# Designing a minibinder for a DUF2116 Zn-ribbon protein

The target is a DUF2116 family Zn-ribbon domain-containing protein from Bacteroidota.

Target sequence: MDRFCLDCNGLLKGRSDKKFCDDQCRSNYNNRLKADDHSFLKQVNGILKKNRAILMQKNPDGKTKVKREVLLRKGFDFNFHTHLHATQKGTTYFFCYEYGYLQLENDEVLLVKREEK

Starting binder sequence: SRERIREAKSELTMLLHYLDWNQSILAEIINSGNHRMIRSAIRKIITSKRMIRETTRKIIRLEAEYAAQ

Every structure and binding outcome described here comes from computation rather than experiment.

## Helix 1 and the target's strands

The first design makes two mutations in the binder's helix 1, W21->F and I29->V. W21 rests against target H85, Y93, F95 and V112, while I29 has no lasting contact. Checked in silico, the pair looks like a large upgrade.

F21 keeps the same neighbors, V29 grazes target R114, and binder M14 and I25 gain contacts with target K63 and R114, respectively. Binder M37 eases off target E115. The smaller ring may let the helix settle more closely, though the credit can't be assigned to either mutation alone. This design becomes the template, the best so far and the base for further mutations.

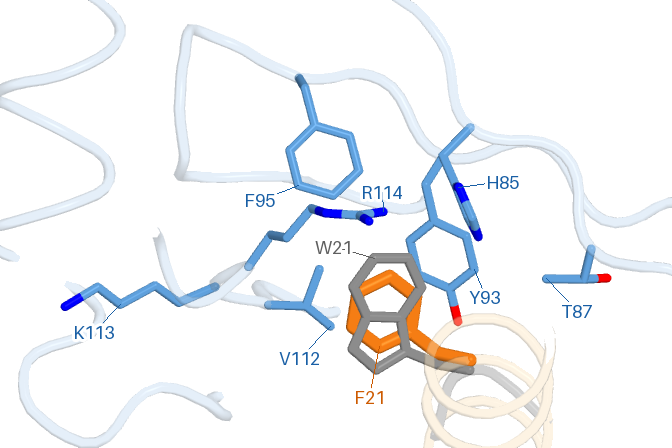
W21->F among target H85, Y93, F95 and V112, with the old side chain in gray, the new one in orange and target residues in blue. The close-ups each come from a single predicted structure, whose polar contacts are dashed; a bond that most other predictions lack is treated as absent in the text.

Next come F21->L and I25->Y, replacing the ring beside target Y93 and F95 and the isoleucine against target R114. With these two, the binder is predicted to end up binding far worse. No reliable pose emerges, so the cause is uncertain: leucine may fit the aromatic patch poorly, or tyrosine may crowd R114. The template stays as it is.

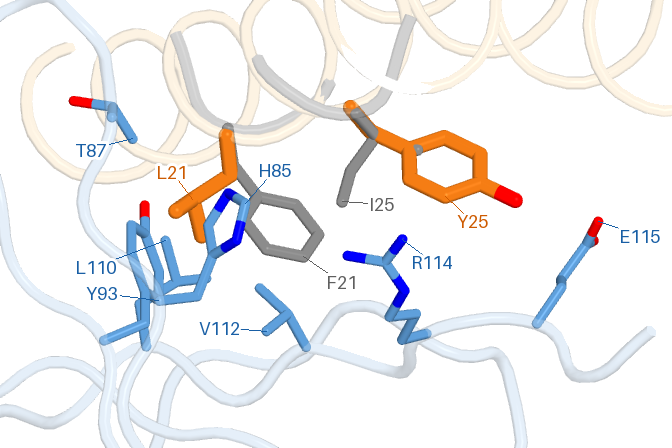
F21->L and I25->Y laid onto the template's pose, near target H85, Y93, V112 and R114.

H17->D changes a helix 1 residue that lies against target L102 and L104 and shares a backbone hydrogen bond with target Y93. Swapped into the template, it severely impairs predicted binding.

D17 retains the hydrogen bond and L102 but loses L104. Binder M14 also loses target K63, while binder S40 gains packing against target E115. A short, charged side chain probably makes a poor cover for the leucines, and H17 stays.

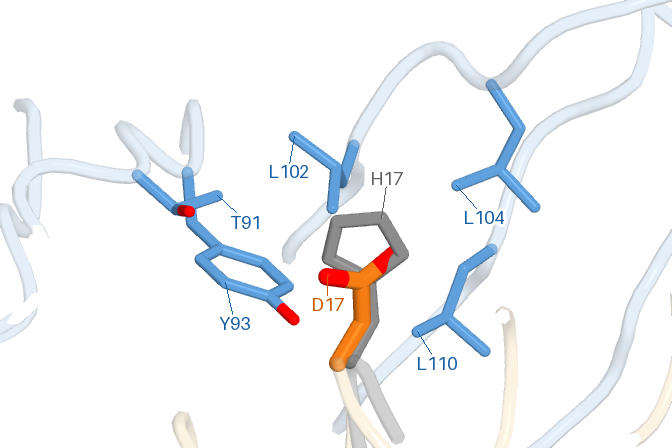
H17->D beside target Y93, L102 and L104.

The next design pairs S10->E in helix 1 with N34->Y in the binder's loop. S10 hydrogen bonds to target K65 and E108, and N34 only brushes target K117. Modelled engagement of the target wanes, so neither is kept.

E10 bonds to target N106 instead, but brings its negative charge close to E108. Y34 finds no steady partner, and binder M14 loses target K63. Charge repulsion is a plausible cause, although the loop mutation could contribute.

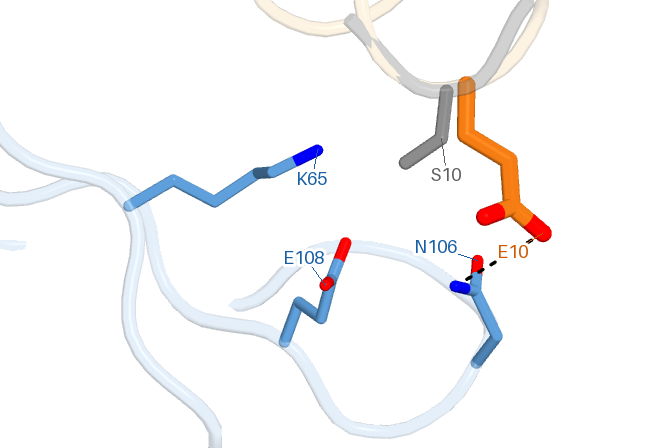
S10->E with target K65, N106 and E108.

One position along, E11->T replaces a glutamate that forms a salt bridge with target K65. Where this mutation is made, predicted affinity drops sharply.

T11 makes no stable contact, the binder shifts, and its M14 comes away from target L104. Threonine is short and uncharged, so it can't reproduce a bridge that probably helps position this end of the helix. The template keeps E11.

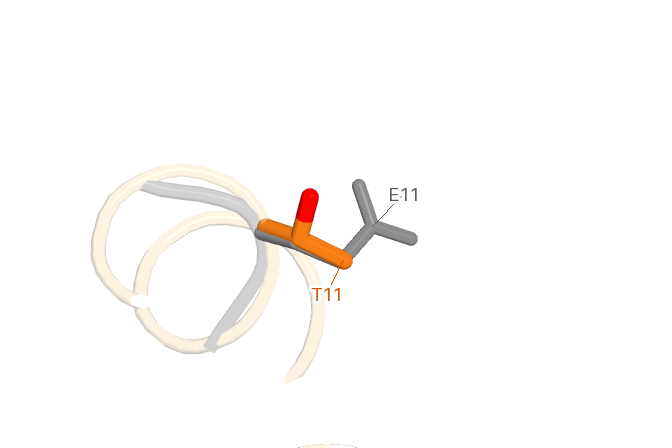
E11->T, with the old binder laid onto the new pose and no target residue close enough to draw.

## The target's loops

On helix 2, K44->R alters a lysine that forms a salt bridge with target E115. Relative to the template, it is expected to be neutral for binding.

Arginine makes the same bridge, while binder M37 loses its packing against target K117. Either positive side chain seems to serve, and K44 stays.

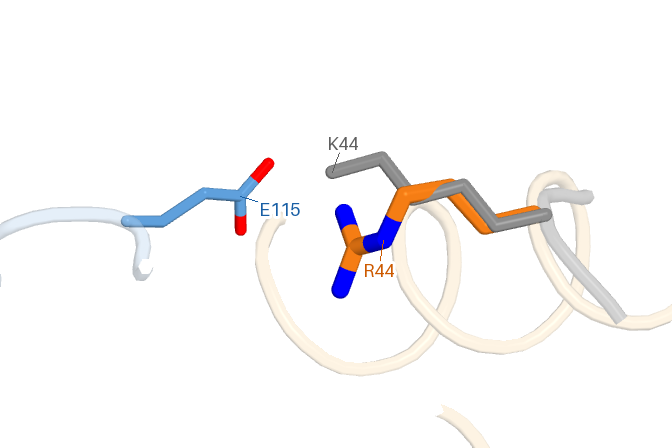
K44->R next to target E115.

A27->S adds a hydroxyl to a helix 1 alanine that only just reaches target Q88. Checked in silico, it looks like a wash. Serine touches Q88 just as lightly, which suggests that little depends on this contact. The mutation is not carried forward.

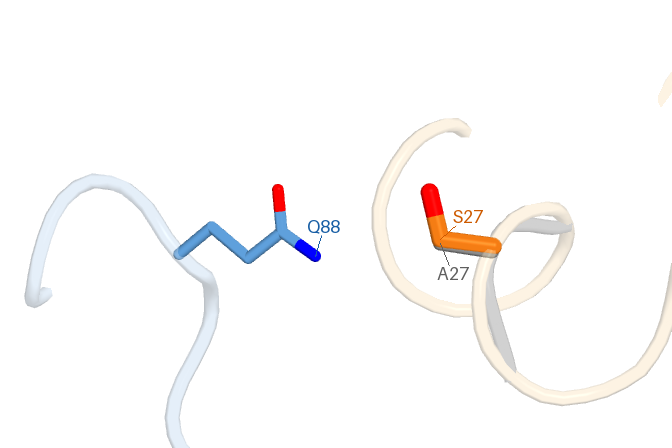
A27->S near target Q88.

## Along the binding face of helix 1

M14->V and S24->N arrive together. M14 spreads across target K63, K65, L104 and L110, while S24 hydrogen bonds to target H85 and leans on T87. As for this pair, the binder ends up binding far worse in the prediction, and both are dropped.

V14 reaches only K65. N24 keeps T87 but trades the H85 bond for one to the backbone of target Q88. Binder E11 also loses its salt bridge, and binder I25 its contact with target R114. Valine is probably too short to span the leucines, though the two mutations' effects can't be separated.

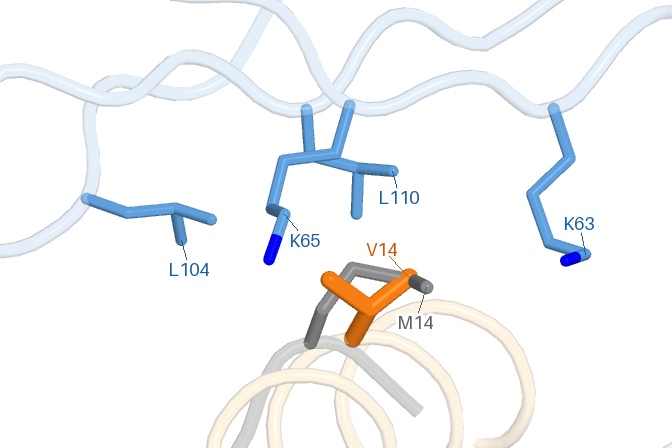
M14->V among target K63, K65, L104 and L110.

S24->D revisits the serine that bonds to target H85, alongside N34->S at the loop residue that skims target K117. Introduced into the template, they leave predicted binding about the same.

D24 keeps the H85 bond and the contact with target T87, and adds a bond to the backbone of target Q88. S34 has no steady contact. The cost of taking aspartate out of water may offset its extra bond. The template is unchanged.

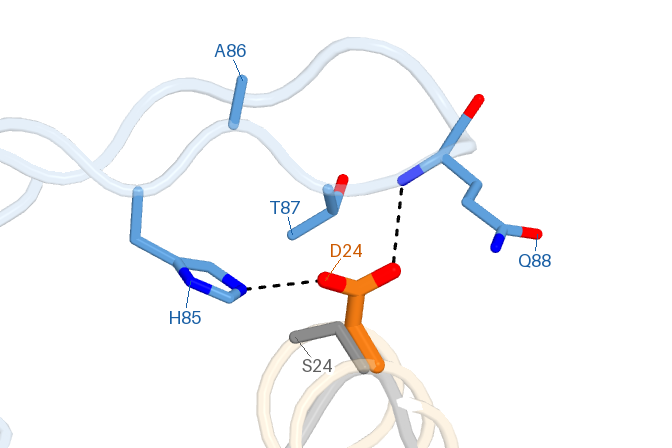
S24->D with target H85, A86, T87 and Q88.

Another design combines M14->E with F21->W, which restores the starting tryptophan. M14 covers target K63, K65, L104 and L110, and F21 occupies the patch around target Y93 and F95. Computed engagement of the target falls steeply, and the design is set aside.

The variant has no dependable pose to inspect. A charge against the leucines is probably costly, and the larger ring may add to the problem.

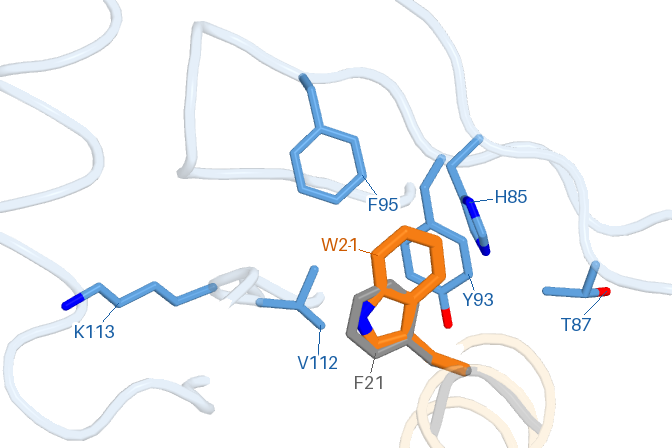
F21->W laid onto the template's pose, among target H85, Y93, F95 and V112.

Y18->E and E28->Q change a tyrosine lying against target K63 and V112 and a glutamate bridged to target R114. With both in place, expected affinity plunges.

Again the binder can't be placed with confidence. The pair removes both an aromatic surface and the charge that pairs with R114, and either loss could be responsible. Y18 and E28 remain.

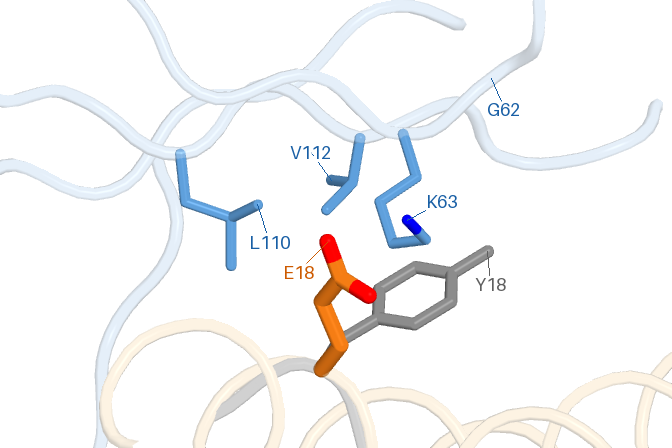
Y18->E laid onto the template's pose, near target G62, K63, L110 and V112.

## Helix 2 and the contact with target H85

S48->T adds a methyl group to a helix 2 residue that has no regular contact with the target. Relative to the template, it is predicted to benefit binding.

T48 has no such contact either, so the interface doesn't explain the gain. The mutation joins the template.

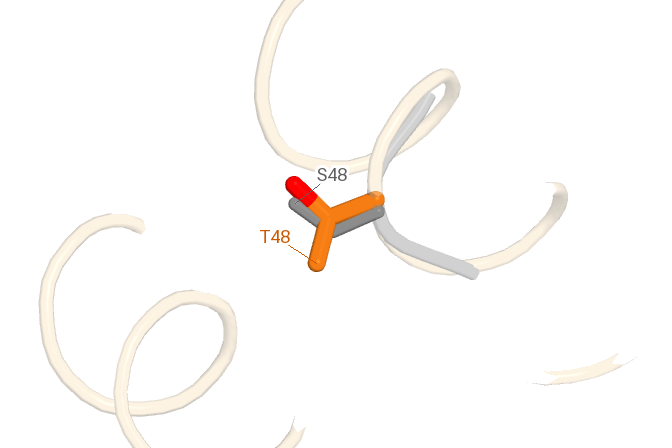
S48->T, with no target residue close enough to draw.

Back on helix 1, S24->A changes the serine that bonds to target H85 and rests on T87. Checked in silico, it looks like a downgrade.

Alanine still touches T87 but has no hydroxyl to offer H85. This single mutation suggests that the hydrogen bond matters, which fits the earlier designs: the tolerated aspartate variant keeps it, and the much poorer asparagine variant loses it. S24 stays.

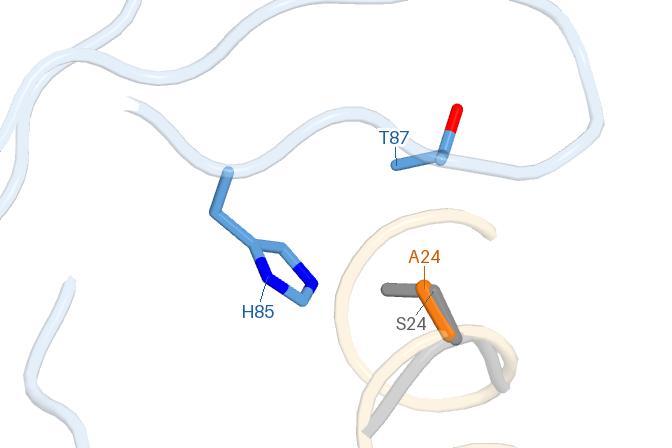
S24->A beside target H85 and T87.

M37->L and M51->E both sit on helix 2. In the current template M37 makes only glancing contact with target E115, and M51 has no steady partner. With this pair, the binder is predicted to end up binding better.

L37 nestles against target E115 and K117, and E51 forms a new salt bridge with target K63, though binder R36 loses its bridge to E115. The added packing, the new charge pair or both may outweigh that loss. Both mutations enter the template.

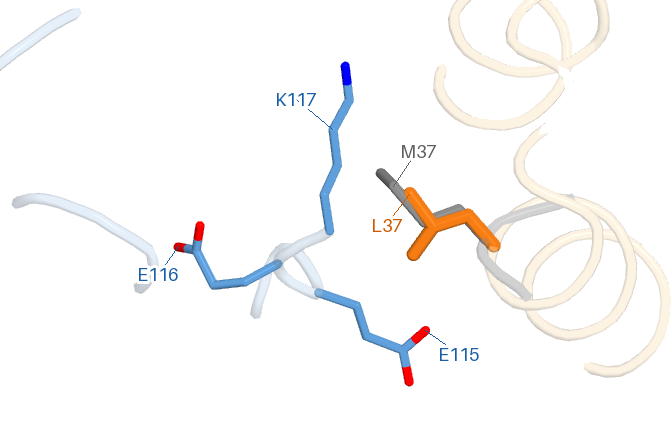
M37->L with target E115, E116 and K117.

## Around target R114, and farther along helix 2

D20->H and E28->T replace two acidic residues on helix 1. D20 hydrogen bonds to target T87 and lies against both T87 and K89, while E28 pairs with target R114. Swapped into the template, they greatly impair modelled binding and are discarded.

There is no trustworthy pose to show why. One reading is that the binder needs negative charge opposite these basic target residues.

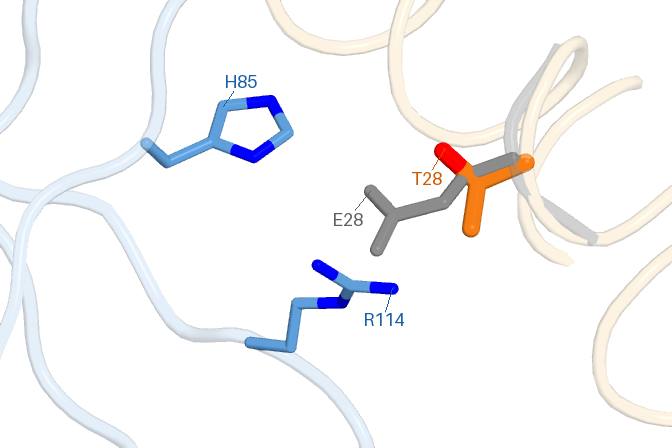
E28->T laid onto the template's pose, near target H85 and R114.

E28->Y changes only the salt bridge partner of target R114. Predicted engagement of the target weakens dramatically.

Y28 makes no lasting contact. An aromatic ring can stack against arginine, but that doesn't happen here, so the bridge appears to be lost with nothing in return. The template keeps E28.

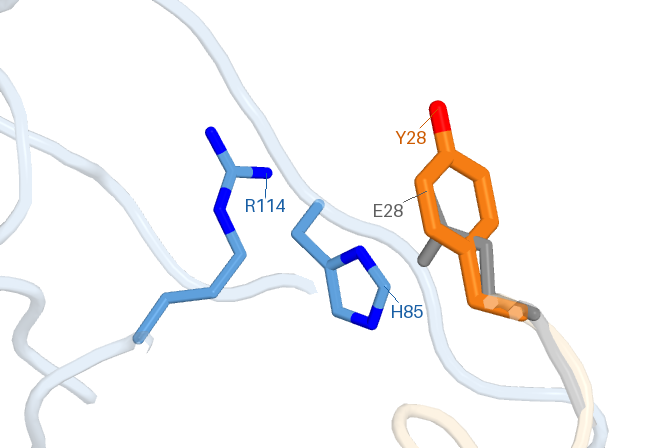
E28->Y near target H85 and R114.

T56->S trims a helix 2 residue with no steady contact on the target. Where this mutation is made, computed affinity is essentially preserved. S56 also stays clear of the target, which probably explains the indifference, and T56 is retained.

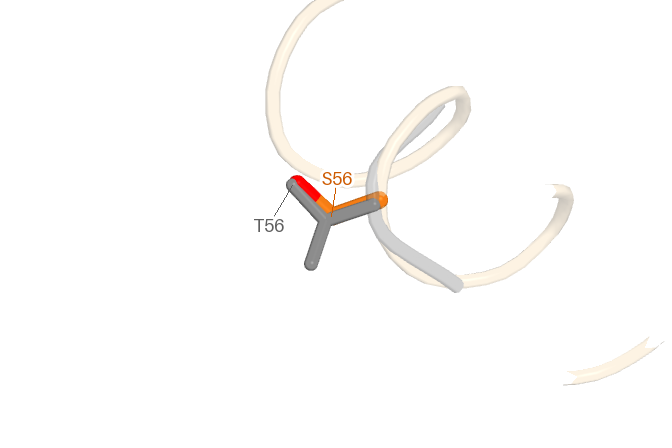
T56->S, with no target residue near enough to show.

E28->W puts a tryptophan in place of the glutamate that bridges to target R114. Relative to the template, it is expected to be detrimental to binding, and it is not adopted.

W28 merely grazes R114. The setback is smaller than with tyrosine, but both results suggest that a ring can't stand in for the negative charge.

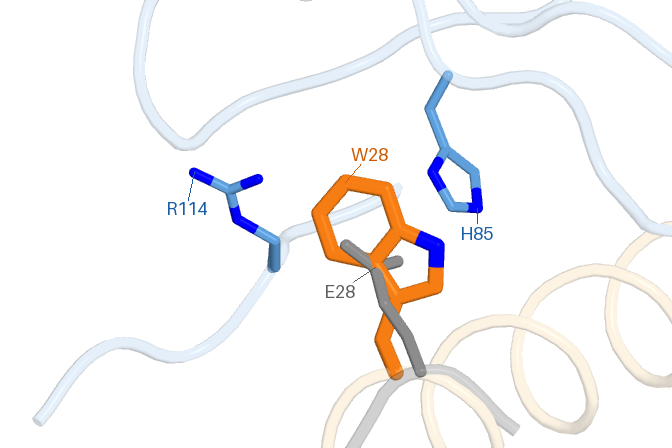
E28->W near target H85 and R114.

## The whole interface

The best design overall carries W21->F, I29->V, M37->L, S48->T and M51->E. It is predicted to bind far better than the starting binder, and its interface is modelled with confidence.

Final binder sequence: SRERIREAKSELTMLLHYLDFNQSILAEVINSGNHRLIRSAIRKIITTKREIRETTRKIIRLEAEYAAQ

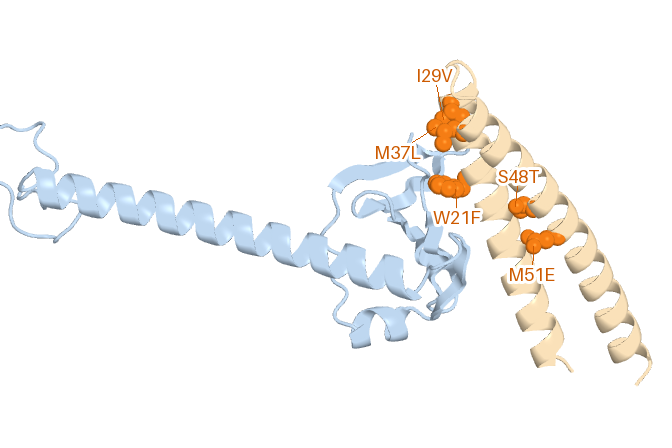
The final complex, with the target in pale blue, the binder in pale orange and the side chains that differ from the start as orange spheres.

The predictions favor a binder whose helix 1 lays sizeable, uncharged side chains across the target's strands. That means a long, flexible M14 over target L104 and L110, H17 against L102 and L104, Y18 against K63 and V112, and F21 in the patch formed by H85, Y93, F95 and V112. Of these binder positions, only 17 is mutated alone, so the case for the others rests on paired mutations and modelled contacts.

Around that core, the predictions favor acidic residues facing the target's basic ones, most clearly binder E11 with target K65 and binder E28 with target R114. Position 24 suits a small polar side chain that can bond to target H85, and binder D20 supplies a bond to target T87. On helix 2, either lysine or arginine at 44 pairs with target E115, L37 and E51 help as a pair, and T48 helps for reasons the contacts don't reveal.

The changes to avoid, by these predictions, are removing the charge at binder position 11 or 28, putting aspartate at 17 and giving up the hydrogen bond at 24. With less certainty, they also disfavor short or acidic side chains elsewhere in the core, and a negative charge at binder position 10, next to target E108.